Variants of a nanobody against a bacterial PilZ domain-containing protein

Target sequence: MNNQERRSYPRVKLITKVTNVAGDFFHYYYSRDLSLGGIFLETREPFPVGTQVNLEFPLPGIARRVAVRGKVVRMVASEEKDPSVVPGMGIQFSPIDEETQGMLAEFIANIMTR

Starting nanobody, numbered sequentially along the chain: QVQLVESGGGVVQAGGSLRLSCAASGSFKFPFIMAWYRQAPGNVRRLVAAIGTVSGRTNYEDSVRGRFTISRDNAENTVSLQMNSLKPEDTAIYYCNVKYIDRGDGGLRESWGQGTQVTVSS

Folding the sequences together gives this model.
């Protein structure tokens, strides 16, 4: 095992179900940059910063789904002149329980090692 | 700091069995993966078996699948490797590895044991 730290996680195509706090509707997003504290959701129509959401997504290789609350903390707009810009929104997770934290840690460690 | 103490290594004839044990202690929130690696002379250190502490999911190197069994005791933060039907090519230094969430900053950390020699004679 290499002891070097990784500063970013591989892009993983996670179909993430997002509902608002009131539960009135939901959307599915491809996601990336999963960490213990947050996730980035790809969308051309990000929610405003401060929006609170419920998230649910699978972890490939782990037989459980993650269910967490989060808040939009940043938006990235489409940039027509630079297609490398991926529009979307960054979600900061609310505090998560130890079981969920363990599932995330296990998944993140597995995709960072081979 | 997390400390790992391996035990159970030694010399055994081909076809024999050994059980390795590793106890983790120190300042961690909890381990989330516990594993055994091995390094034969002239080779890189490679994964032998790993177990997820929450999922219970195991992963084995192909050459040991069906012969080695990894298990853990959550109450004692101990991981064991039962090694059956040992072959000379299993000769190596075996290292315990623990991935854990640090108690201080909540970061993902890793710790290694000092290693224990396993020698399988033909």
């Amino acid at each position: 095992m290499n002891n070097q730290e990784r500063r970013s996680y591989p892009r993983v195509k996670l179909i993430t179900k997002v509902t608002n706090v009131a539960g009135d509707f939901f959307h599915y997003y491809y996601s990336r940059d999963l960490s213990l504290g947050g996730i980035f959701l790809e969308t051309r129509e990000p929610f405003p910063v401060g929006t609170q959401v419920n998230l649910e997504f699978p972890l490939p290789g782990i037989a459980r789904r993650v269910a967490v609350r989060g808040k939009v903390v940043r938006m990235v707009a489409s940039e027509e002149k630079d297609p490398s810009v991926v529009p979307g929104m960054g979600i900061q997770f609310s505090p998560i329980d130890e079981e969920t934290q363990g599932m995330l840690a296990e998944f993140i460690a597995n995709i960072m090692t081979r | 700091q997390v400390q790992l103490v391996e035990s159970g290594g030694g010399v055994v004839q081909a076809g024999g069995s050994l059980r390795l044990s590793c106890a983790a202690s120190g300042s961690f929130k909890f381990p989330f993966i516990m594993a055994w690696y091995r390094q034969a002379p002239g080779n890189v250190r490679r994964l032998v078996a790993a177990i997820g502490t929450v999922s219970g999911r195991t992963n084995y190197e192909d050459s040991v699948r069906g012969r080695f069994t990894i298990s853990r005791d959550n109450a004692e933060n101990t991981v064991s490797l039962q090694m059956n039907s040992l072959k000379p090519e299993d000769t190596a230094i075996y290292y315990c590895n623990v991935k854990y969430i640090d108690r201080g900053d909540g970061g993902l950390r890793e710790s290694w044991g000092q290693g224990t020699q396993v020698t399988v004679s033909s």

All structures and binding outcomes here are computed predictions, with no experimental measurements behind them.

The first change evaluated was F32A, and the resulting nanobody was predicted to bind more tightly than the starting design. F32, in CDR1, had rested against A105, E106 and A109 on a target helix, and alanine only grazed them. The nanobody settled into a different pose, in which its I33 lay against target A109 and N110 and its T53 backbone formed a hydrogen bond to target E106. The bulky ring may have been holding the neighboring residues away from the helix. This variant became the working design.

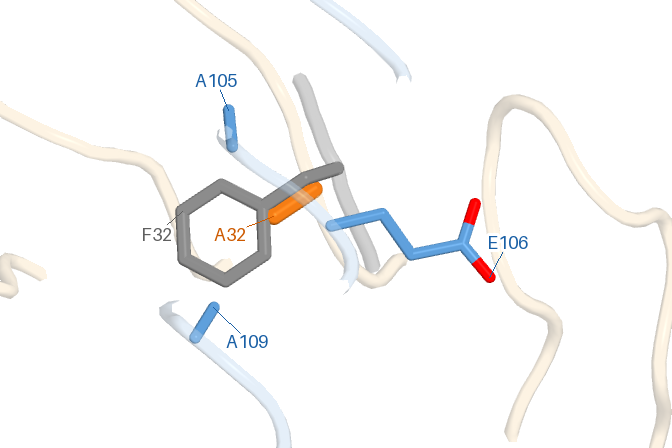
F32A beside target A105, E106 and A109, with the old binder laid onto the new pose, the old side chain in gray, the new one in orange and target residues in blue. The close-ups each come from a single predicted structure, whose polar contacts are dashed; the text goes by what most predictions agree on, which may be fewer bonds.

When F30V+V54Y+I101V was introduced into the working design, predicted binding declined. In CDR1, F30 had touched target L36, Q101 and A105, whereas valine reached only Q101. In CDR3, V101 kept the isoleucine's contacts with target L36 and A105. In CDR2, Y54 retained the valine's contacts and added packing against target I62, E99 and E106, with a hydrogen bond to E99. However, the pose moved, and the binder lost both the T53 backbone bond to target E106 and the packing of R57 against target G61. Those losses may have outweighed the tyrosine's gains, but no one change could be blamed. The set was dropped.

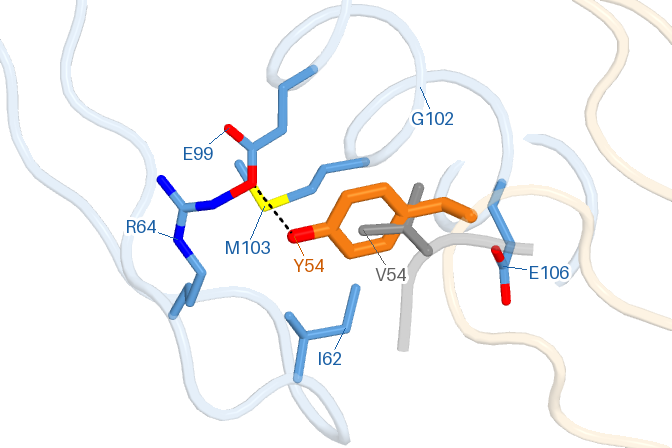
V54Y among target I62, R64, E99, G102, M103 and E106.

The predicted affinity of the V54K variant, set against the working design, came out far behind. V54 had sat against target G102 and M103 while its backbone bonded to E106. With lysine, no reliable binding pose emerged. Although acidic target residues lie nearby, the surface directly under this side chain is nonpolar and probably suited a long, charged group poorly. Valine stayed.

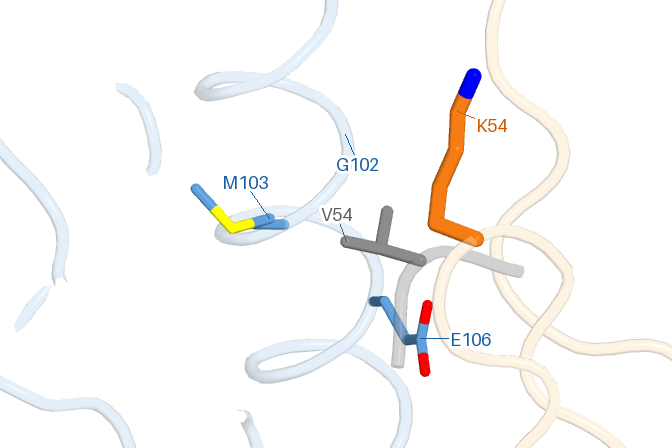
V54K with target G102, M103 and E106.

The status of S55R was a predicted affinity greatly diminished from that of the working design. S55, in CDR2, had hydrogen-bonded to target E106 through both its backbone and its hydroxyl, and the arginine variant could not be placed on the target with confidence. Arginine can pair with glutamate in principle, but it was probably too long to replace a short hydroxyl bond so close to the target's G61 loop. Serine was kept.

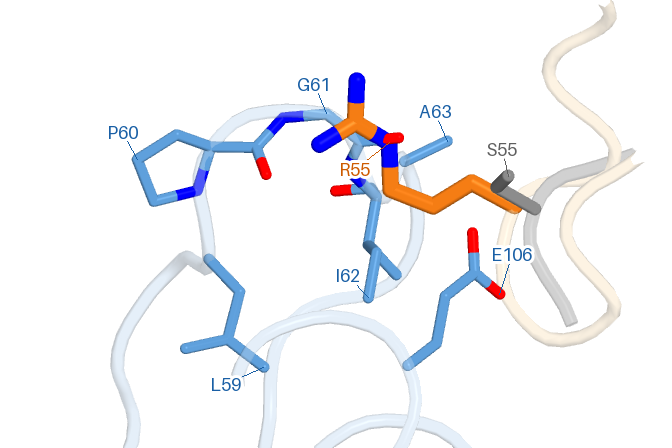
S55R near target G61, I62 and E106, with the variant laid onto the earlier design's pose.

The next change evaluated was D105N, and the result was a looser predicted binder than the working design. D105, in CDR3, had only brushed target Y9 and P10, and asparagine made no consistent contact. The pose shifted, bringing binder R103 against target Y9. These contacts did not explain the decline well. Because the change removed a negative charge while preserving size, attraction to the target's arginine-rich N-terminal segment may have mattered. Aspartate remained.

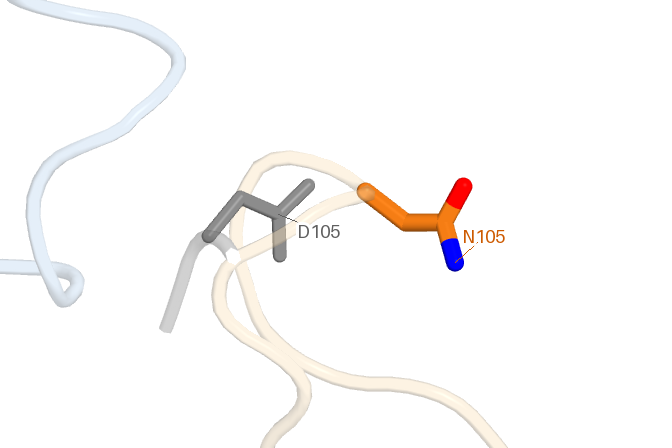
D105N, with the old binder laid onto the new pose and no target residue close enough to draw.

When F30Y was introduced, computed binding held roughly steady. Tyrosine covered target L36, Q101 and A105 as phenylalanine had, and its hydroxyl added a hydrogen bond to Q101. A hydrogen bond at an exposed site often does little more than replace one with water, which might explain the lack of benefit. The change was not carried forward.

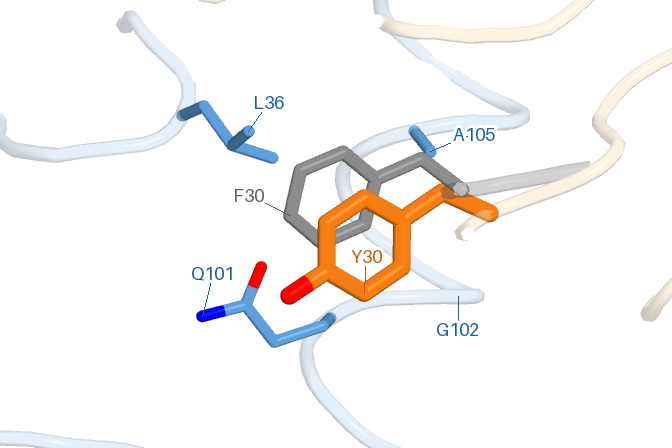
F30Y beside target L36, Q101, G102 and A105.

Set against the working design, the modelled affinity of the G52E variant came out far behind. G52, in CDR2, had made only glancing contact with target E106, and with glutamate there the complex had no dependable pose. The likely trouble was a side chain where there had been none, next to the CDR2 residues that bonded to E106. Putting one carboxylate near another could have added repulsion. Glycine was retained.

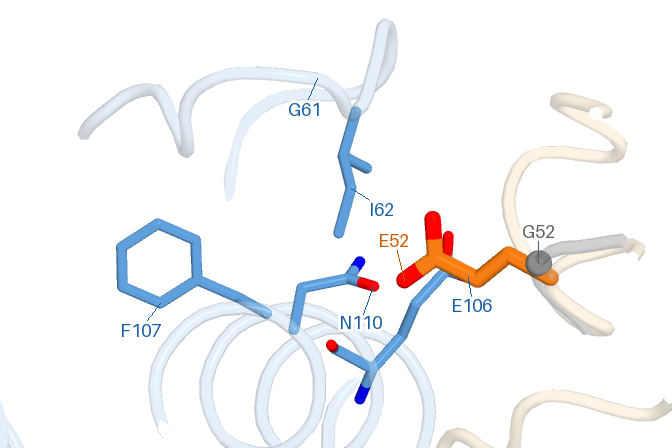
G52E near target G61, I62, E106, F107 and N110, with the variant laid onto the earlier design's pose.

For A32Y+V54H+D105Q, the status was diminished predicted affinity relative to the working design. Y32 pressed on target A105 and E106, which alanine had barely reached. H54 kept the contact with target G102 and the backbone bond to E106 but lost M103, and Q105 had no lasting contact where aspartate had skimmed target Y9 and P10. As the pose shifted, binder F30 picked up target E98, binder I101 left target A105, and binder I33 slid from target A109 and N110 back to E106. This resembled the starting arrangement, suggesting that a ring at position 32 had again displaced the nanobody, although the effects of the three changes could not be separated. None was kept.

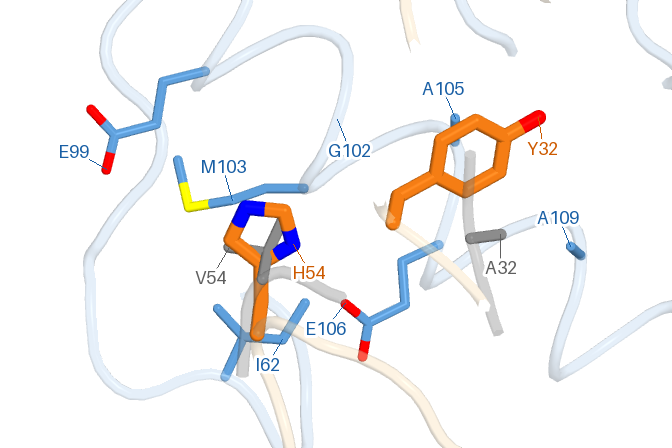
V54H and A32Y with target I62, E99, G102, M103, A105, E106 and A109.

G52Y was evaluated next, and it gave a far looser predicted binder than the working design. In place of the glycine's faint contact with target E106, there was no trustworthy pose at all. Since a neutral aromatic side chain had fared as poorly as an acidic one, lack of room was a better shared explanation than charge. Position 52 stayed glycine.

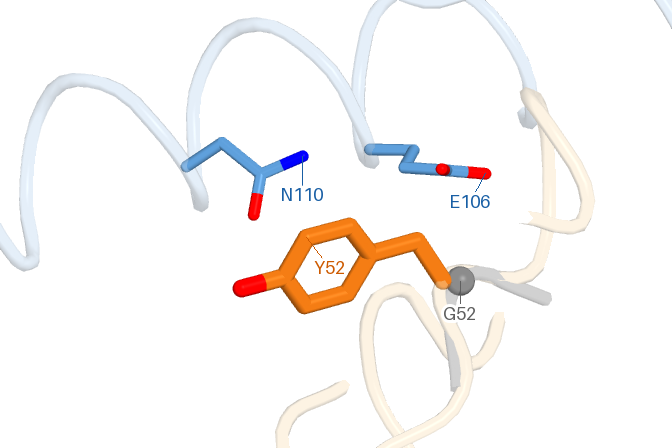
G52Y near target E106 and N110, with the variant laid onto the earlier design's pose.

When F30V+I101V+L108M was introduced into the working design, predicted binding improved. V30 kept only target Q101 from the phenylalanine's contacts, and V101 stayed on target L36 while trading A105 for Q101. The broadest difference was at position 108 in CDR3. Leucine had touched target A109 and M112, whereas methionine also reached P10, L36, A105 and I108, and its backbone paired with that of target S8. Binder D105 now packed against target R7 and formed a salt bridge with it, though binder R109 also came near that like charge.

A flexible, unbranched methionine plausibly fitted this hydrophobic pocket better than leucine. The two valines had appeared earlier in a set that lost ground, which also pointed toward L108M, but that set included V54Y and methionine was never tested alone. All three changes entered the working design.

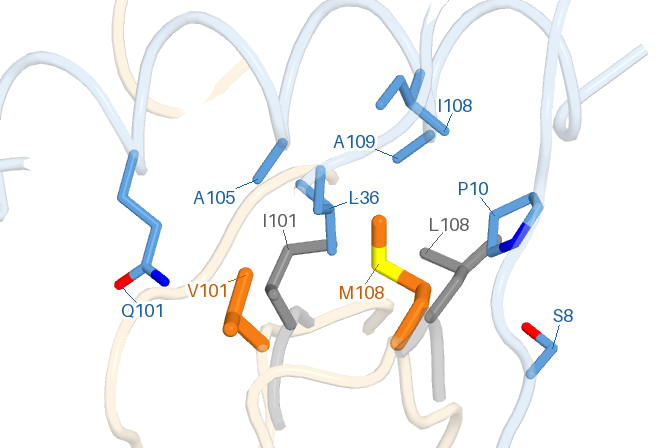
L108M and I101V with target S8, P10, L36, Q101, A105, I108 and A109, the old binder laid onto the new pose.

The computed affinity of the G106N variant came out ahead of the working design's. G106, in CDR3, had scarcely met target L36, and asparagine packed against it. Elsewhere in the loop, binder Y100 gained a hydrogen bond to target E5, the D102 backbone bonded to target Q101, and R103 lay against target E98. Binder D105 lost its packing on target R7 but kept the salt bridge. Asparagine tolerates many of the turn conformations that glycine adopts, so it may have steadied the loop while adding contact surface. G106N was carried forward.

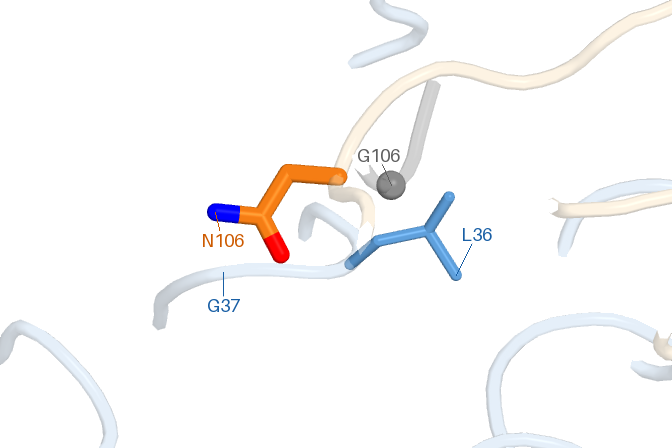
G106N beside target L36 and G37.

The status of G104T was a sharply diminished predicted affinity compared with the working design. The backbone of G104, in CDR3, had hydrogen-bonded to target Q101, while threonine held no steady contact. Binder K29 gained packing on Q101, but the bonds from binder T53 to target E106 and from binder Y100 to target E5 disappeared, as did the contact of binder V54 with target M103. A beta-branched residue probably could not follow the turn that glycine allowed, disturbing the fit well beyond the loop. Glycine stayed.

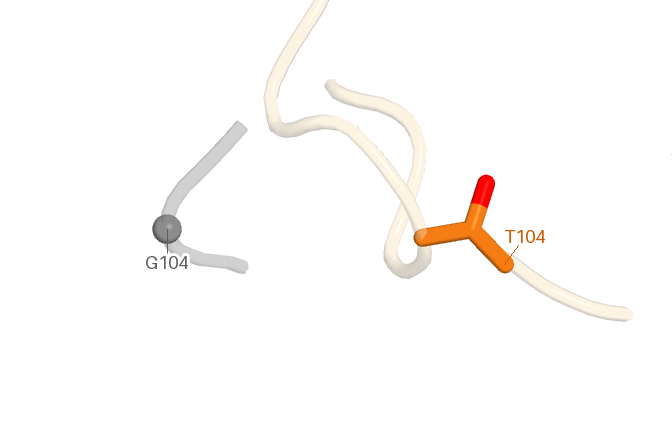
G104T, with the old binder laid onto the new pose and no target residue near enough to show.

V54I was then evaluated, and it was predicted to bind about as tightly as the working design. Isoleucine preserved the packing on target G102 and M103 and the backbone bond to E106, and it added side-chain contact with E106. The site appeared to accept a slightly larger branched, nonpolar residue without rewarding it. The working design kept valine.

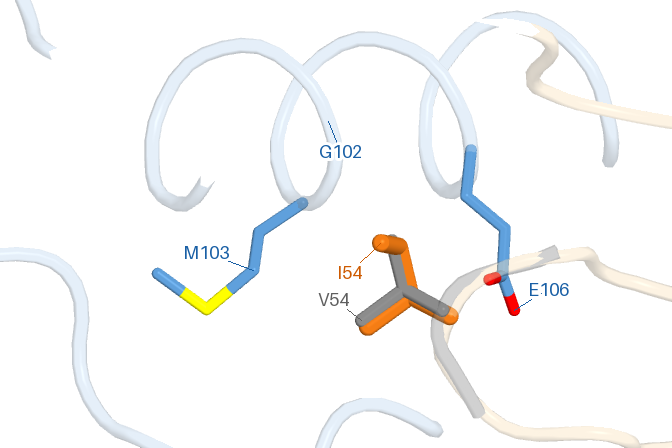
V54I against target G102, M103 and E106.

When S55N was introduced, modelled binding declined. Asparagine kept the backbone bond to target E106, but its side chain bonded to the backbone of target G61 instead of to the glutamate. Binder V54 also lost contact with target M103. Together with the arginine result, this suggested that the small serine was well placed to reach E106, and that a bond to the adjacent loop was a poor substitute. The change was set aside.

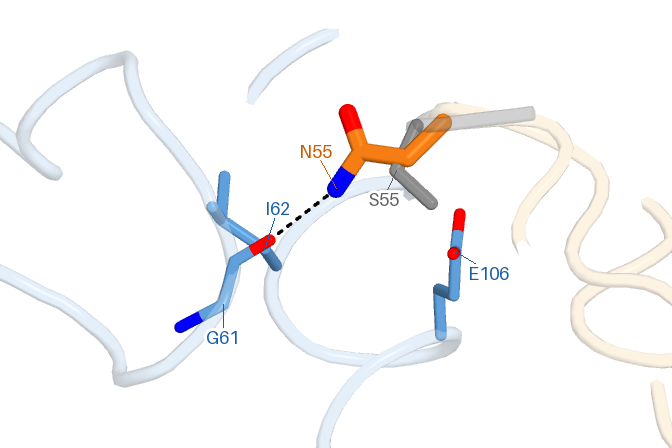
S55N with target G61, I62 and E106.

Against the working design, the predicted affinity of the M108T variant came out far behind. M108 had occupied the pocket formed by target P10, L36, A105, I108, A109 and M112 while pairing its backbone with S8. The threonine variant yielded no credible pose. Short and partly polar, threonine presumably left the pocket unfilled, consistent with this position serving as a hydrophobic anchor. Methionine was retained.

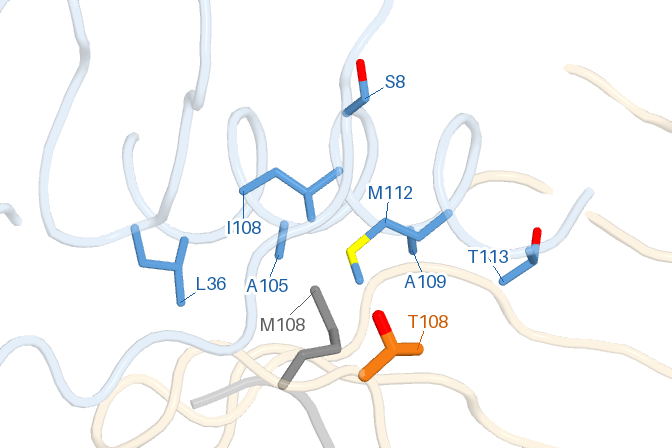
M108T with target S8, L36, A105, I108, A109, M112 and T113.

For E110V, the status was a much lower predicted affinity than that of the working design. E110, in CDR3, had made a backbone-to-backbone hydrogen bond with target R6, and valine had no stable contact. Binder L47 also came away from target R114, binder V54 from target M103, and binder Y100 from target E5. Valine has the same backbone bonding groups, so the contacts did not directly explain the loss. Glutamate may have helped position the loop or offset the nearby target arginines, and it was kept.

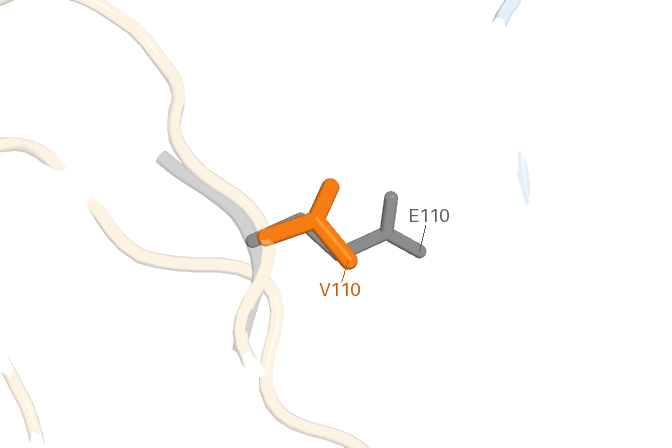
E110V, with the old binder laid onto the new pose and no target residue within drawing range.

The best design overall carried F30V+F32A+I101V+G106N+L108M. It was predicted to bind far better than the starting nanobody, with a confidently modelled interface.

Final sequence: QVQLVESGGGVVQAGGSLRLSCAASGSFKVPAIMAWYRQAPGNVRRLVAAIGTVSGRTNYEDSVRGRFTISRDNAENTVSLQMNSLKPEDTAIYYCNVKYVDRGDNGMRESWGQGTQVTVSS

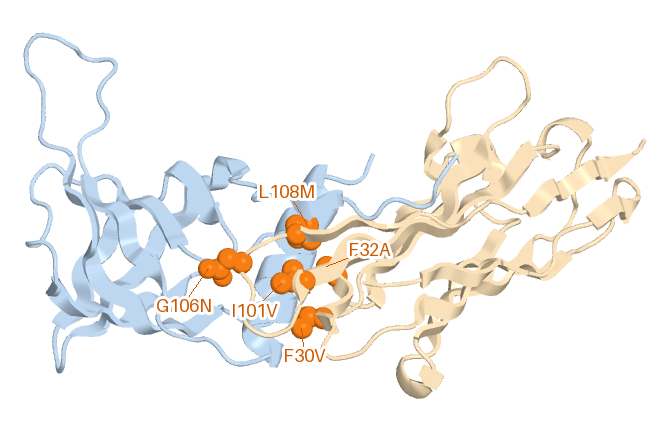
The whole final complex, with the target in pale blue, the binder in pale orange and the side chains that differ from the start as orange spheres.

Taken together, the predictions favored a binder that gripped both the target helix spanning E98 to M112 and the N-terminal strand from R6 to S8. Between them, the pocket around target P10, L36 and I108 was best served by a long, flexible, nonpolar side chain, methionine at binder position 108. Binder M108 and E110 paired their backbones with the strand, and the models preferred acidic residues at binder positions 105 and 110, near the target's arginines. In the CDR3 turn they favored glycine at 104, bonded to target Q101, and asparagine at 106, against target L36. Salt bridges from binder R103 and R109 to target E98 and E5 also appeared in the final model, though neither was tested directly.

Along the helix, the predictions favored small residues that let the binder sit close. That meant alanine at binder position 32, glycine at 52, valine or isoleucine at 54 over target G102 and M103, and serine at 55, which joined the backbones of residues 53 to 55 in holding target E106. They argued against a ring at 32, bulk at 52, lysine at 54, longer side chains at 55, threonine at 104 or 108, and loss of the acidic residue at 105 or 110.